Side-chain swaps in an antibody Fv against a DUF1330 protein

The target was a DUF1330 domain-containing protein from Alphaproteobacteria: MIVRYGIYEGSVAAENQAQFDRNMGDEVVPMLARMPGVLEVRLLRGIGVGALAPRYHQMIELSFADDAGLLMAMNSAERRDIGRVQAPSLDLFSGHTPHANFSVTRRLRGANVK

The starting Fv, numbered sequentially along each chain, was: VH: QVQLKESGPGLVAPSQSLSITCTVSGFSLTRYRVNWVRQPPGKGLEWLGMIHANGQKYYNSALKSRLSISKDNSKSQVFLKMNSLHTDDTARYYCARGGFGPRSYWGQGTTLTVSS VL: DIQMTQSPASLSASVGETVTITCRASGNIDGYLAWYQQKQGKSPQLLVYYASILADGVPSRFSGSGSGTQYSLKINSLQPEDFGSYYCQHLSNSSWTFGGGTKLEIK

Predicted structure:
């Protein structure tokens, strides 16, 4: 199982937050979910601890069964078009937006949870 | 209508400092970032730096020690300052908005000549 | 720092021909590449963003392609108004980097 993160390290101005979130939730995430090979998309909002602002504003998490699924998504027409739908949110974002891929090497259910 | 307009001194002596103002209209500096780019006569485009809506700044690493970008949101103005001018700093200076989306907005540019 | 190597530096072609301009990035840029056209004495105008998406109002004879470190701009059926300079650009929220440019001359 492979997980890919689109990471948003930074901030969105308060007056832009609603527009940014609407575009992420209504346009970007649904387009990512339509990419062939994608099993799940999760949109994650950074939550702070203590008085400090979170380092990560948000993350978009994509799950794939294997390398072939990831490759299928990355070569898809939906992937080529993502730039169109994500641009309004990128234009409003102050910070860094790296991507990172991970291989899941171990997965356990919590002993007391379903 | 989104517009950007540069204004500067035109002619400056070597070793002096440059100050160029970008006045924007049709959008708010509290919402969008602005970039500075220059183009020496007959040469290509060179990025100088950017200022984000939240005030975060980034600079071309080769020029960072001589550059300062600031803004006044209420006046819709972005400022470029450059110290220790050389004749090689002779160029047309632009401010610009965009790049990730279907539209990009550039000023007409203002020419700076470093000579004496 | 990402560097952009653009080629050719100059190109001569006739109306109706197809031309291709290339850019190579020094590292993977994940499709965050734009193409600009600049007519003499004018500001740059966006042609392509996100490697392959046409900017608003750009004729369909222009197309961008590429991934990873290798990118191209193609102009099919060259028109007289297409002469000028062309630049690729890598962009992120923290930097812009331009290629060296290509001067396209119409025979």
């Amino acid at each position: 199982m492979i997980v890919r993160y689109g990471i948003y390290e930074g901030s969105v101005a308060a007056e832009n937050q609603a527009q940014f979130d609407r575009n992420m939730g209504d346009e970007v995430v649904p387009m990512l979910a339509r990419m062939p090979g994608v099993l799940e998309v999760r949109l994650l909002r950074g939550i702070g601890v203590g008085a400090l602002a979170p380092r990560y504003h948000q993350m978009i998490e994509l799950s794939f069964a294997d390398d072939a699924g990831l490759l299928m998504a990355m070569n898809s027409a939906e992937r080529r078009d993502i730039g169109r739908v994500q641009a309004p949110s990128l234009d409003l974002f102050s910070g860094h937006t790296p991507h990172a891929n991970f291989s899941v090497t171990r997965r356990l259910r919590g002993a007391n949870v379903k | 209508q989104v517009q950007l307009k540069e204004s500067g001194p035109g002619l400056v002596a070597p070793s002096q400092s440059l100050s160029i103002t970008c006045t924007v209209s049709g959008f708010s500096l509290t919402r969008y970032r602005v970039n500075w780019v220059r183009q020496p006569p007959g040469k290509g485009l060179e990025w100088l730096g950017m200022i984000h809506a939240n005030g975060q700044k980034y600079y071309n690493s080769a020029l960072k020690s001589r550059l300062s970008i600031s803004k006044d949101n209420s006046k819709s103005q972005v400022f470029l300052k450059m110290n220790s001018l050389h004749t090689d700093d002779t160029a047309r200076y632009y401010c610009a908005r965009g790049g990730f989306g279907p539209r990009s907005y550039w000023g007409q540019g203002t020419t700076l000549t470093v000579s004496s | 720092d990402i560097q952009m190597t653009q080629s050719p530096a100059s190109l001569s072609a006739s109306v109706g021909e197809t031309v291709t301009i290339t850019c190579r990035a020094s590292g993977n840029i994940d499709g965050y590449l734009a193409w600009y056209q600049q007519k003499q004495g004018k500001s740059p105008q966006l042609l392509v963003y996100y490697a392959s998406i046409l900017a608003d109002g750009v004729p369909s004879r222009f197309s961008g392609s590429g991934s990873g470190t290798q990118y191209s701009l193609k102009i099919n059926s060259l028109q007289p108004e297409d002469f000028g300079s062309y630049y690729c650009q890598h962009l992120s929220n923290s930097s812009w980097t331009f290629g060296g440019g290509t001067k396209l001359e119409i025979k």

All structures and binding effects below were predicted by computer, and none was measured in a lab.

Under heavy R31->K/R33->K/F100->A, predicted binding was far worse than for the starting parent. Heavy R31 had formed a salt bridge with target E15 and a hydrogen bond to N16, heavy R33 had bonded to the target backbone at L90 and F93, and heavy F100 had rested on target A87 and L90. The variant could not be placed reliably, so shorter basic side chains and lost hydrophobic contact were only possible causes.

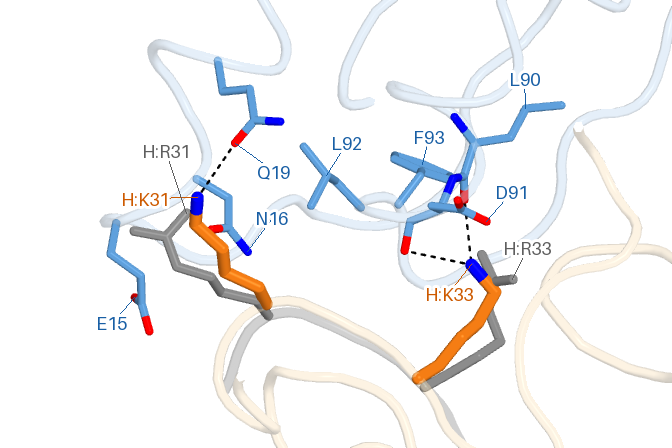
Heavy R31->K/R33->K near target E15, N16, L90 and F93, with old side chains gray, new ones orange and target residues blue. Here and below, any dashes link polar atoms that lie close in one sampled model; the text follows the consensus of the predictions, so the two can differ.

The heavy A53->V and light Y32->L variant was a far worse predicted binder than the parent. Heavy A53 had only grazed target S94, while light Y32 had hydrogen-bonded to target Q86. A leucine side chain cannot make that bond, but without a trustworthy model of the complex, neither swap could be singled out.

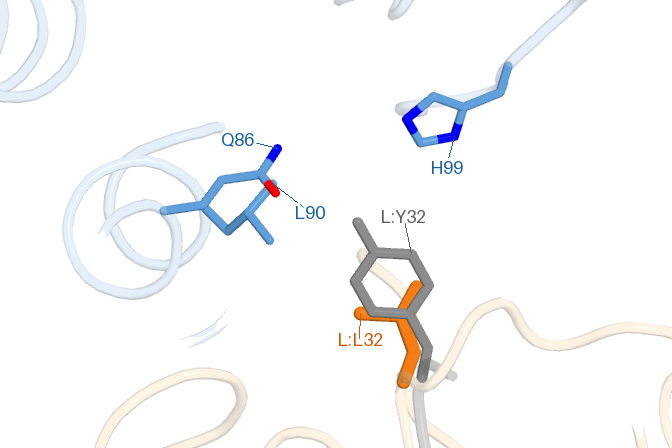
Light Y32->L with target Q86, L90 and H99.

In the variant with heavy G99->P and light I53->G/N93->Q, modelled recognition of the target was far poorer. Light G53 gave up the isoleucine's packing against target D81, G83 and R84. Light Q93 traded bonds to the target backbone at L90 and F93 for contact with F93 and G95 and a bond to T97. Light Y32 also shifted from target Q86 to T97 and H99, while heavy 99 made no lasting contact either way. The new contacts apparently did not make up for the old.

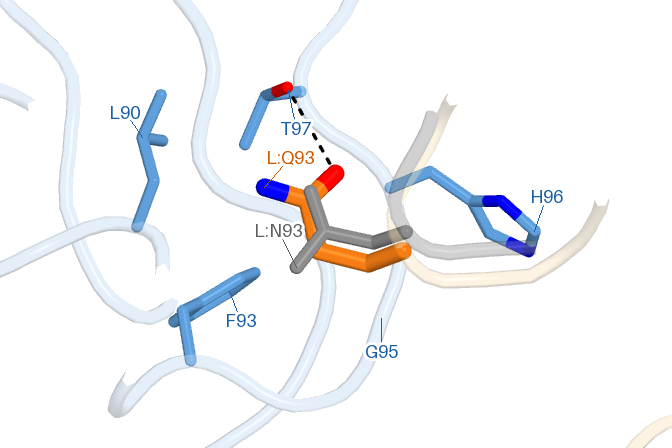
Light N93->Q with target L90, F93, G95 and T97.

Computed binding strength for heavy H52->F/F100->S with light N93->H was far lower than for the parent. No dependable pose emerged. Phenylalanine could not have kept the hydrogen bond from heavy H52 to target S94, serine offered little surface for target A87 and L90, and histidine may have fitted poorly where light N93 had met the target backbone.

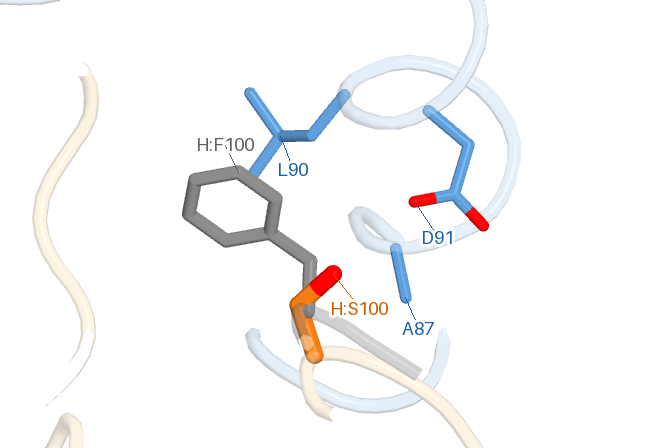
Heavy F100->S with target A87, L90 and D91.

Next, heavy N54->L with light Y32->V sharply lowered predicted binding. Both swaps put a hydrocarbon side chain where a polar group had bonded to the target, heavy N54 to its S11 and light Y32 to its Q86. Those losses were a plausible cause, though the variant's placement was too uncertain to check.

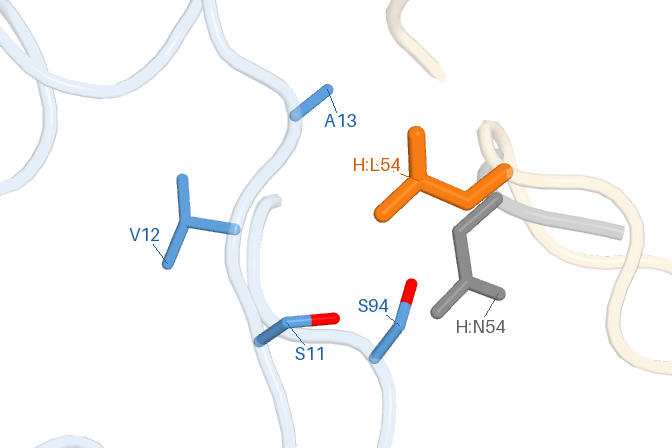
Heavy N54->L with target S11 and S94.

Relative to the parent, heavy T30->F/Y32->S made the Fv a poorer predicted binder. Heavy T30 had hydrogen-bonded to target E15, whereas phenylalanine merely brushed A13, E15 and N16. Heavy S32 lost the tyrosine's packing against target D91 and L92. New bonds from heavy N54 to target S94 and from the heavy F100 backbone to target D91 did not appear to compensate.

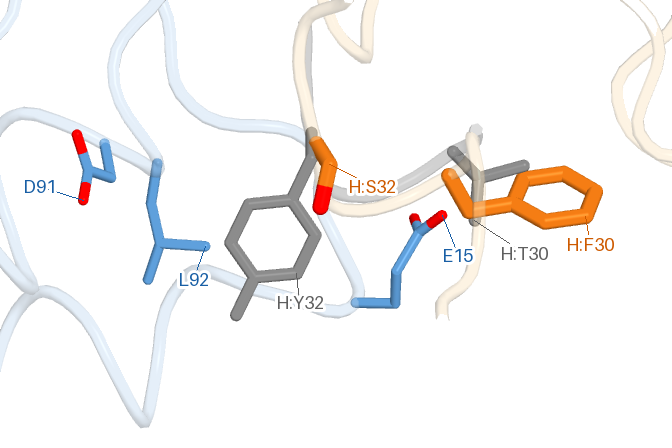
Heavy T30->F/Y32->S with target E15, D91 and L92.

Under light Y32->G/I53->L, binding was predicted to be far worse. Light G32 lost the bond to target Q86, while light L53 still lay against target G83 and R84 but left D81. Bonds appeared elsewhere, including light N93 to target T97 and light S94 to target H96. Removing the tyrosine seemed the likelier problem, as it was the more drastic change.

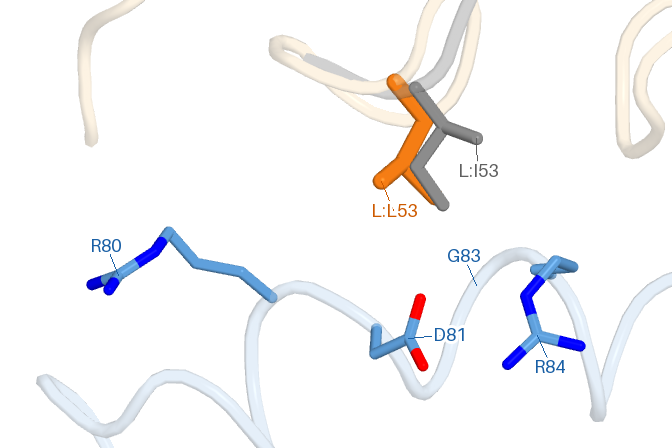
Light I53->L with target D81, G83 and R84.

The heavy R33->K and light Y50->L variant was modelled as a far worse binder than the parent. Heavy K33 still bonded to the target backbone at L90 and F93, and added D91. Light Y50 had bonded to target R79 and covered R80, I82 and G83, but leucine reached only G83. That suggested this helix needed the broad tyrosine ring, although light N93 also lost its bond to target L90 and the lysine could not be cleared.

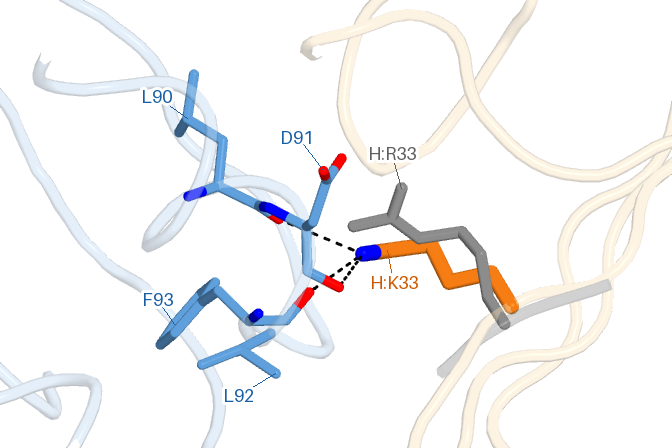
Heavy R33->K with target L90, D91 and F93.

In the light Y50->E/I53->L variant, predicted recognition was far poorer. Glutamate might look like a good match for target R79, R80 and R84, but no reliable complex was obtained. Charge may have been a poor substitute for the packing of light Y50.

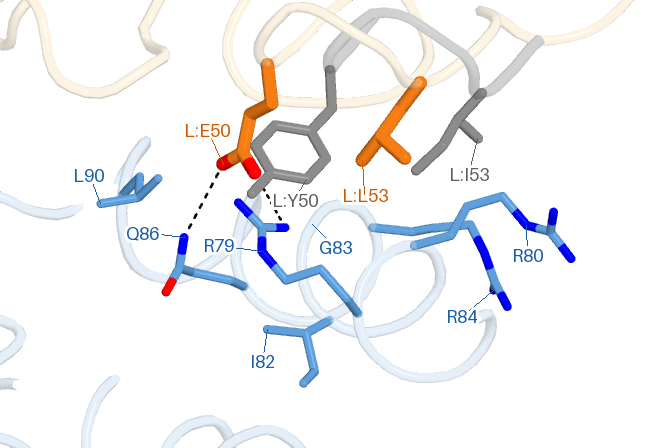
Light Y50->E/I53->L with target R79, R80, G83 and R84.

Predicted binding strength for heavy N54->D/G99->S with light I53->L was higher than for the parent. Heavy D54 hydrogen-bonded to target S94 as well as S11, a natural pairing of a carboxylate with serines. Heavy S99 bonded to target D91, where glycine had made no lasting contact, and the heavy F100 backbone joined in as heavy Y32 lost its packing there. Light L53 lay against target R80, G83 and R84, and light S94 gained a bond to target H96. The added hydrogen bonds plausibly explained the gain. This variant became the parent, with all three swaps carried forward.

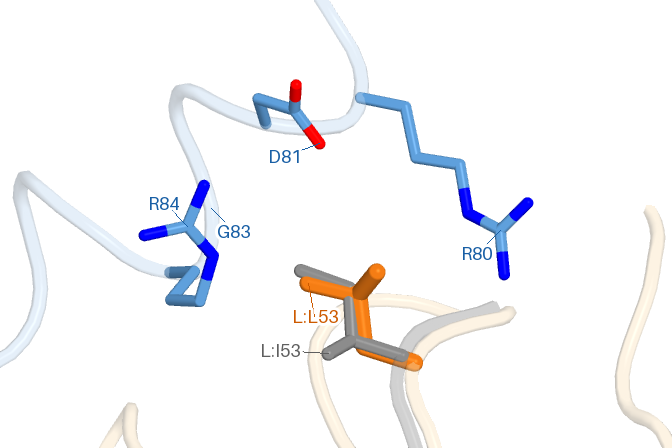
Light I53->L with target R80, D81, G83 and R84.

On this parent, heavy R31->K with light Y49->S/S94->H lowered computed binding. Heavy K31 kept contact with target N16 and Q19 and touched L92, but lost the arginine's hold on E15, salt bridge included. Lysine has the same charge but fewer ways to donate hydrogen bonds, which may have mattered. Light Y49 had only skimmed the target and serine made no stable contact, while light L53 slipped off target R80 and G83. Light H94 kept the bond to target H96 and added packing.

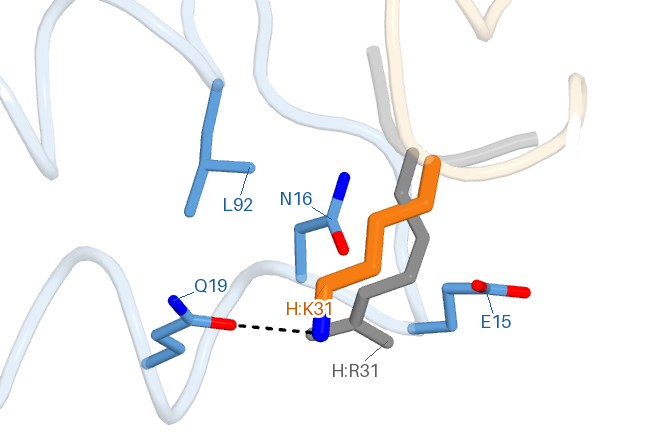
Heavy R31->K with target E15, N16, Q19 and L92.

Relative to the parent, heavy R31->K with light Y49->K/N93->D gave a far poorer predicted binder. There was no credible pose to inspect. Besides repeating the heavy R31 swap, it put a positive charge near target R84 and removed the amide NH2 that light N93 probably offered to the backbone carbonyls of target L90 and F93.

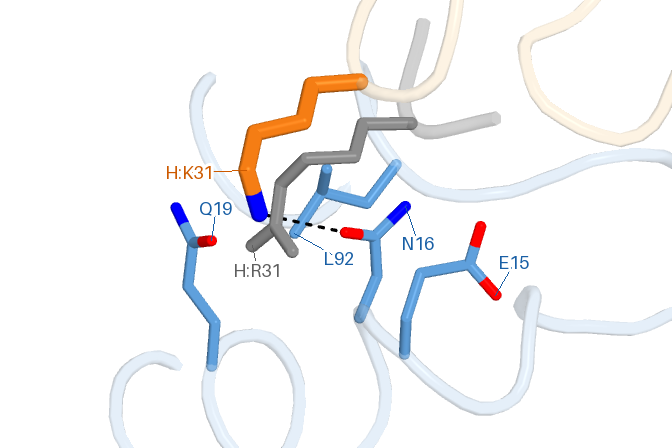
Heavy R31->K beside target E15, N16 and Q19.

Under heavy D54->N/S99->G, modelled binding was worse. This reversion left only light L53 changed from the start. Heavy N54 kept its bond to target S11 but merely rested against S94, and the bonds from heavy S99 and the heavy F100 backbone to target D91 disappeared. Heavy D54 and S99 therefore helped as a pair, though their separate shares remained unknown.

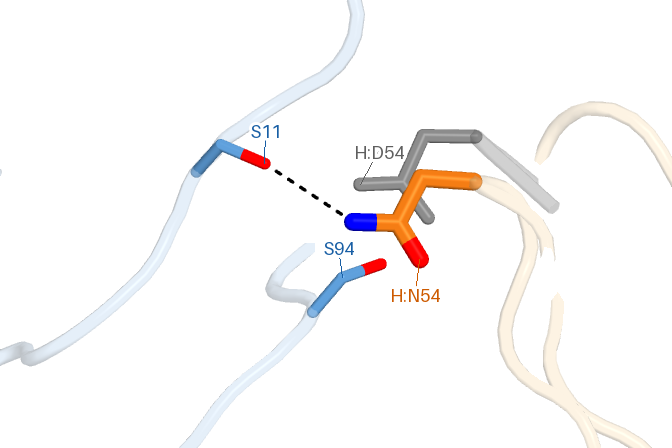
Heavy D54->N with target S11 and S94.

The light Y32->W/S52->D/N93->S variant was a worse predicted binder than the parent. Light W32 leaned on target G83 and L90 but lacked the bond to Q86. Light D52 lost the serine's bonds to target R80 and formed no salt bridge in return. The shorter light S93 reached the target backbone at F93 but no longer at L90. Any of these losses could have contributed.

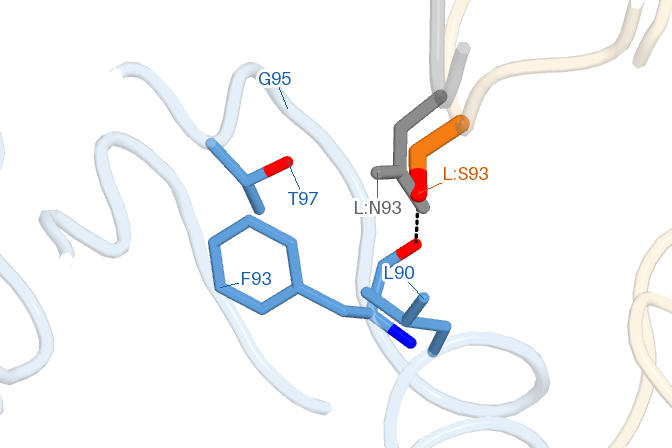
Light N93->S with target L90 and F93.

In the variant with heavy S104->D and light G31->F, predicted recognition was better, and both swaps were kept. Light F31 lay against target R79 and R80, where glycine had made no lasting contact, and aromatic rings generally pair well with arginine. Nearby, light D30 gained a salt bridge to target R79 and light Y50 bonded to that residue's backbone, though light L53 left target R80 and G83. Heavy Y58 also met target H96. Heavy 104 had no stable target contact before or after, so the phenylalanine was the likelier contributor, but it was never tested alone.

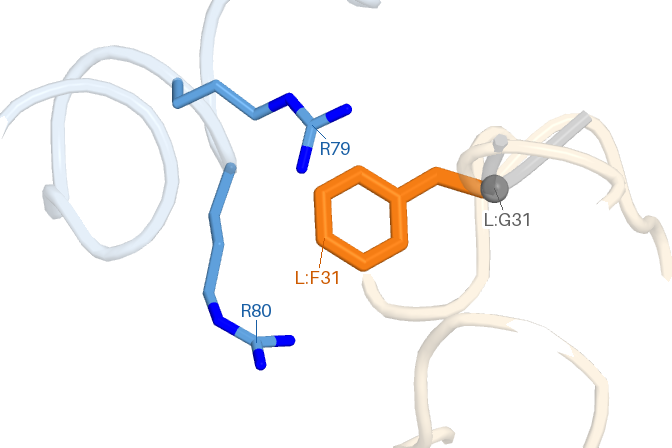
Light G31->F with target R79 and R80.

That variant was the best overall and was predicted to bind far better than the start. It carried heavy N54->D/G99->S/S104->D and light G31->F/I53->L: VH: QVQLKESGPGLVAPSQSLSITCTVSGFSLTRYRVNWVRQPPGKGLEWLGMIHADGQKYYNSALKSRLSISKDNSKSQVFLKMNSLHTDDTARYYCARGSFGPRDYWGQGTTLTVSS VL: DIQMTQSPASLSASVGETVTITCRASGNIDFYLAWYQQKQGKSPQLLVYYASLLADGVPSRFSGSGSGTQYSLKINSLQPEDFGSYYCQHLSNSSWTFGGGTKLEIK

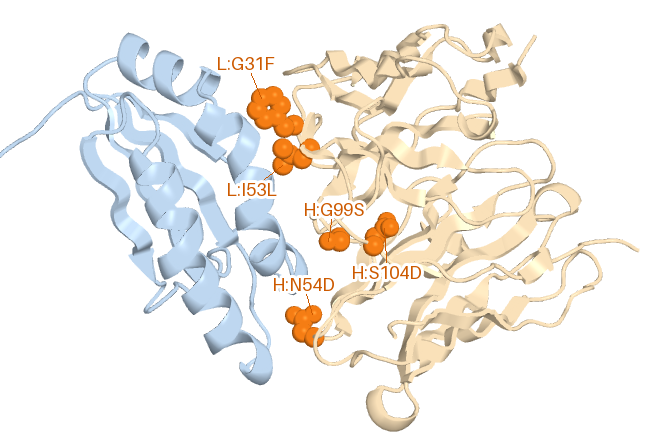
The final complex, with the target pale blue, the binder pale orange and side chains that differ from the start as orange spheres.

Overall, the predictions favored aromatic side chains along the target's helical surface from R79 to L92: light F31, Y50 and Y32, and heavy F100 and Y32. Around them they favored well-placed polar groups, with heavy T30 and R31 at target E15, heavy R33 and light N93 donating to the target backbone at L90 and F93, a carboxylate at heavy 54 for target S11 and S94, and a small hydroxyl at heavy 99 for target D91. Leucine at light 53 was compatible with the gains but was never shown to cause them.

The predictions disfavored variants that shrank the interface aromatics, replaced hydrogen-bonding side chains with hydrophobic ones, exchanged heavy R31 or R33 for lysine, or altered light N93. Variants with an acid at light 50 or 52 also fared worse despite the nearby target arginines. Because every variant combined swaps, each single-position preference remained an inference.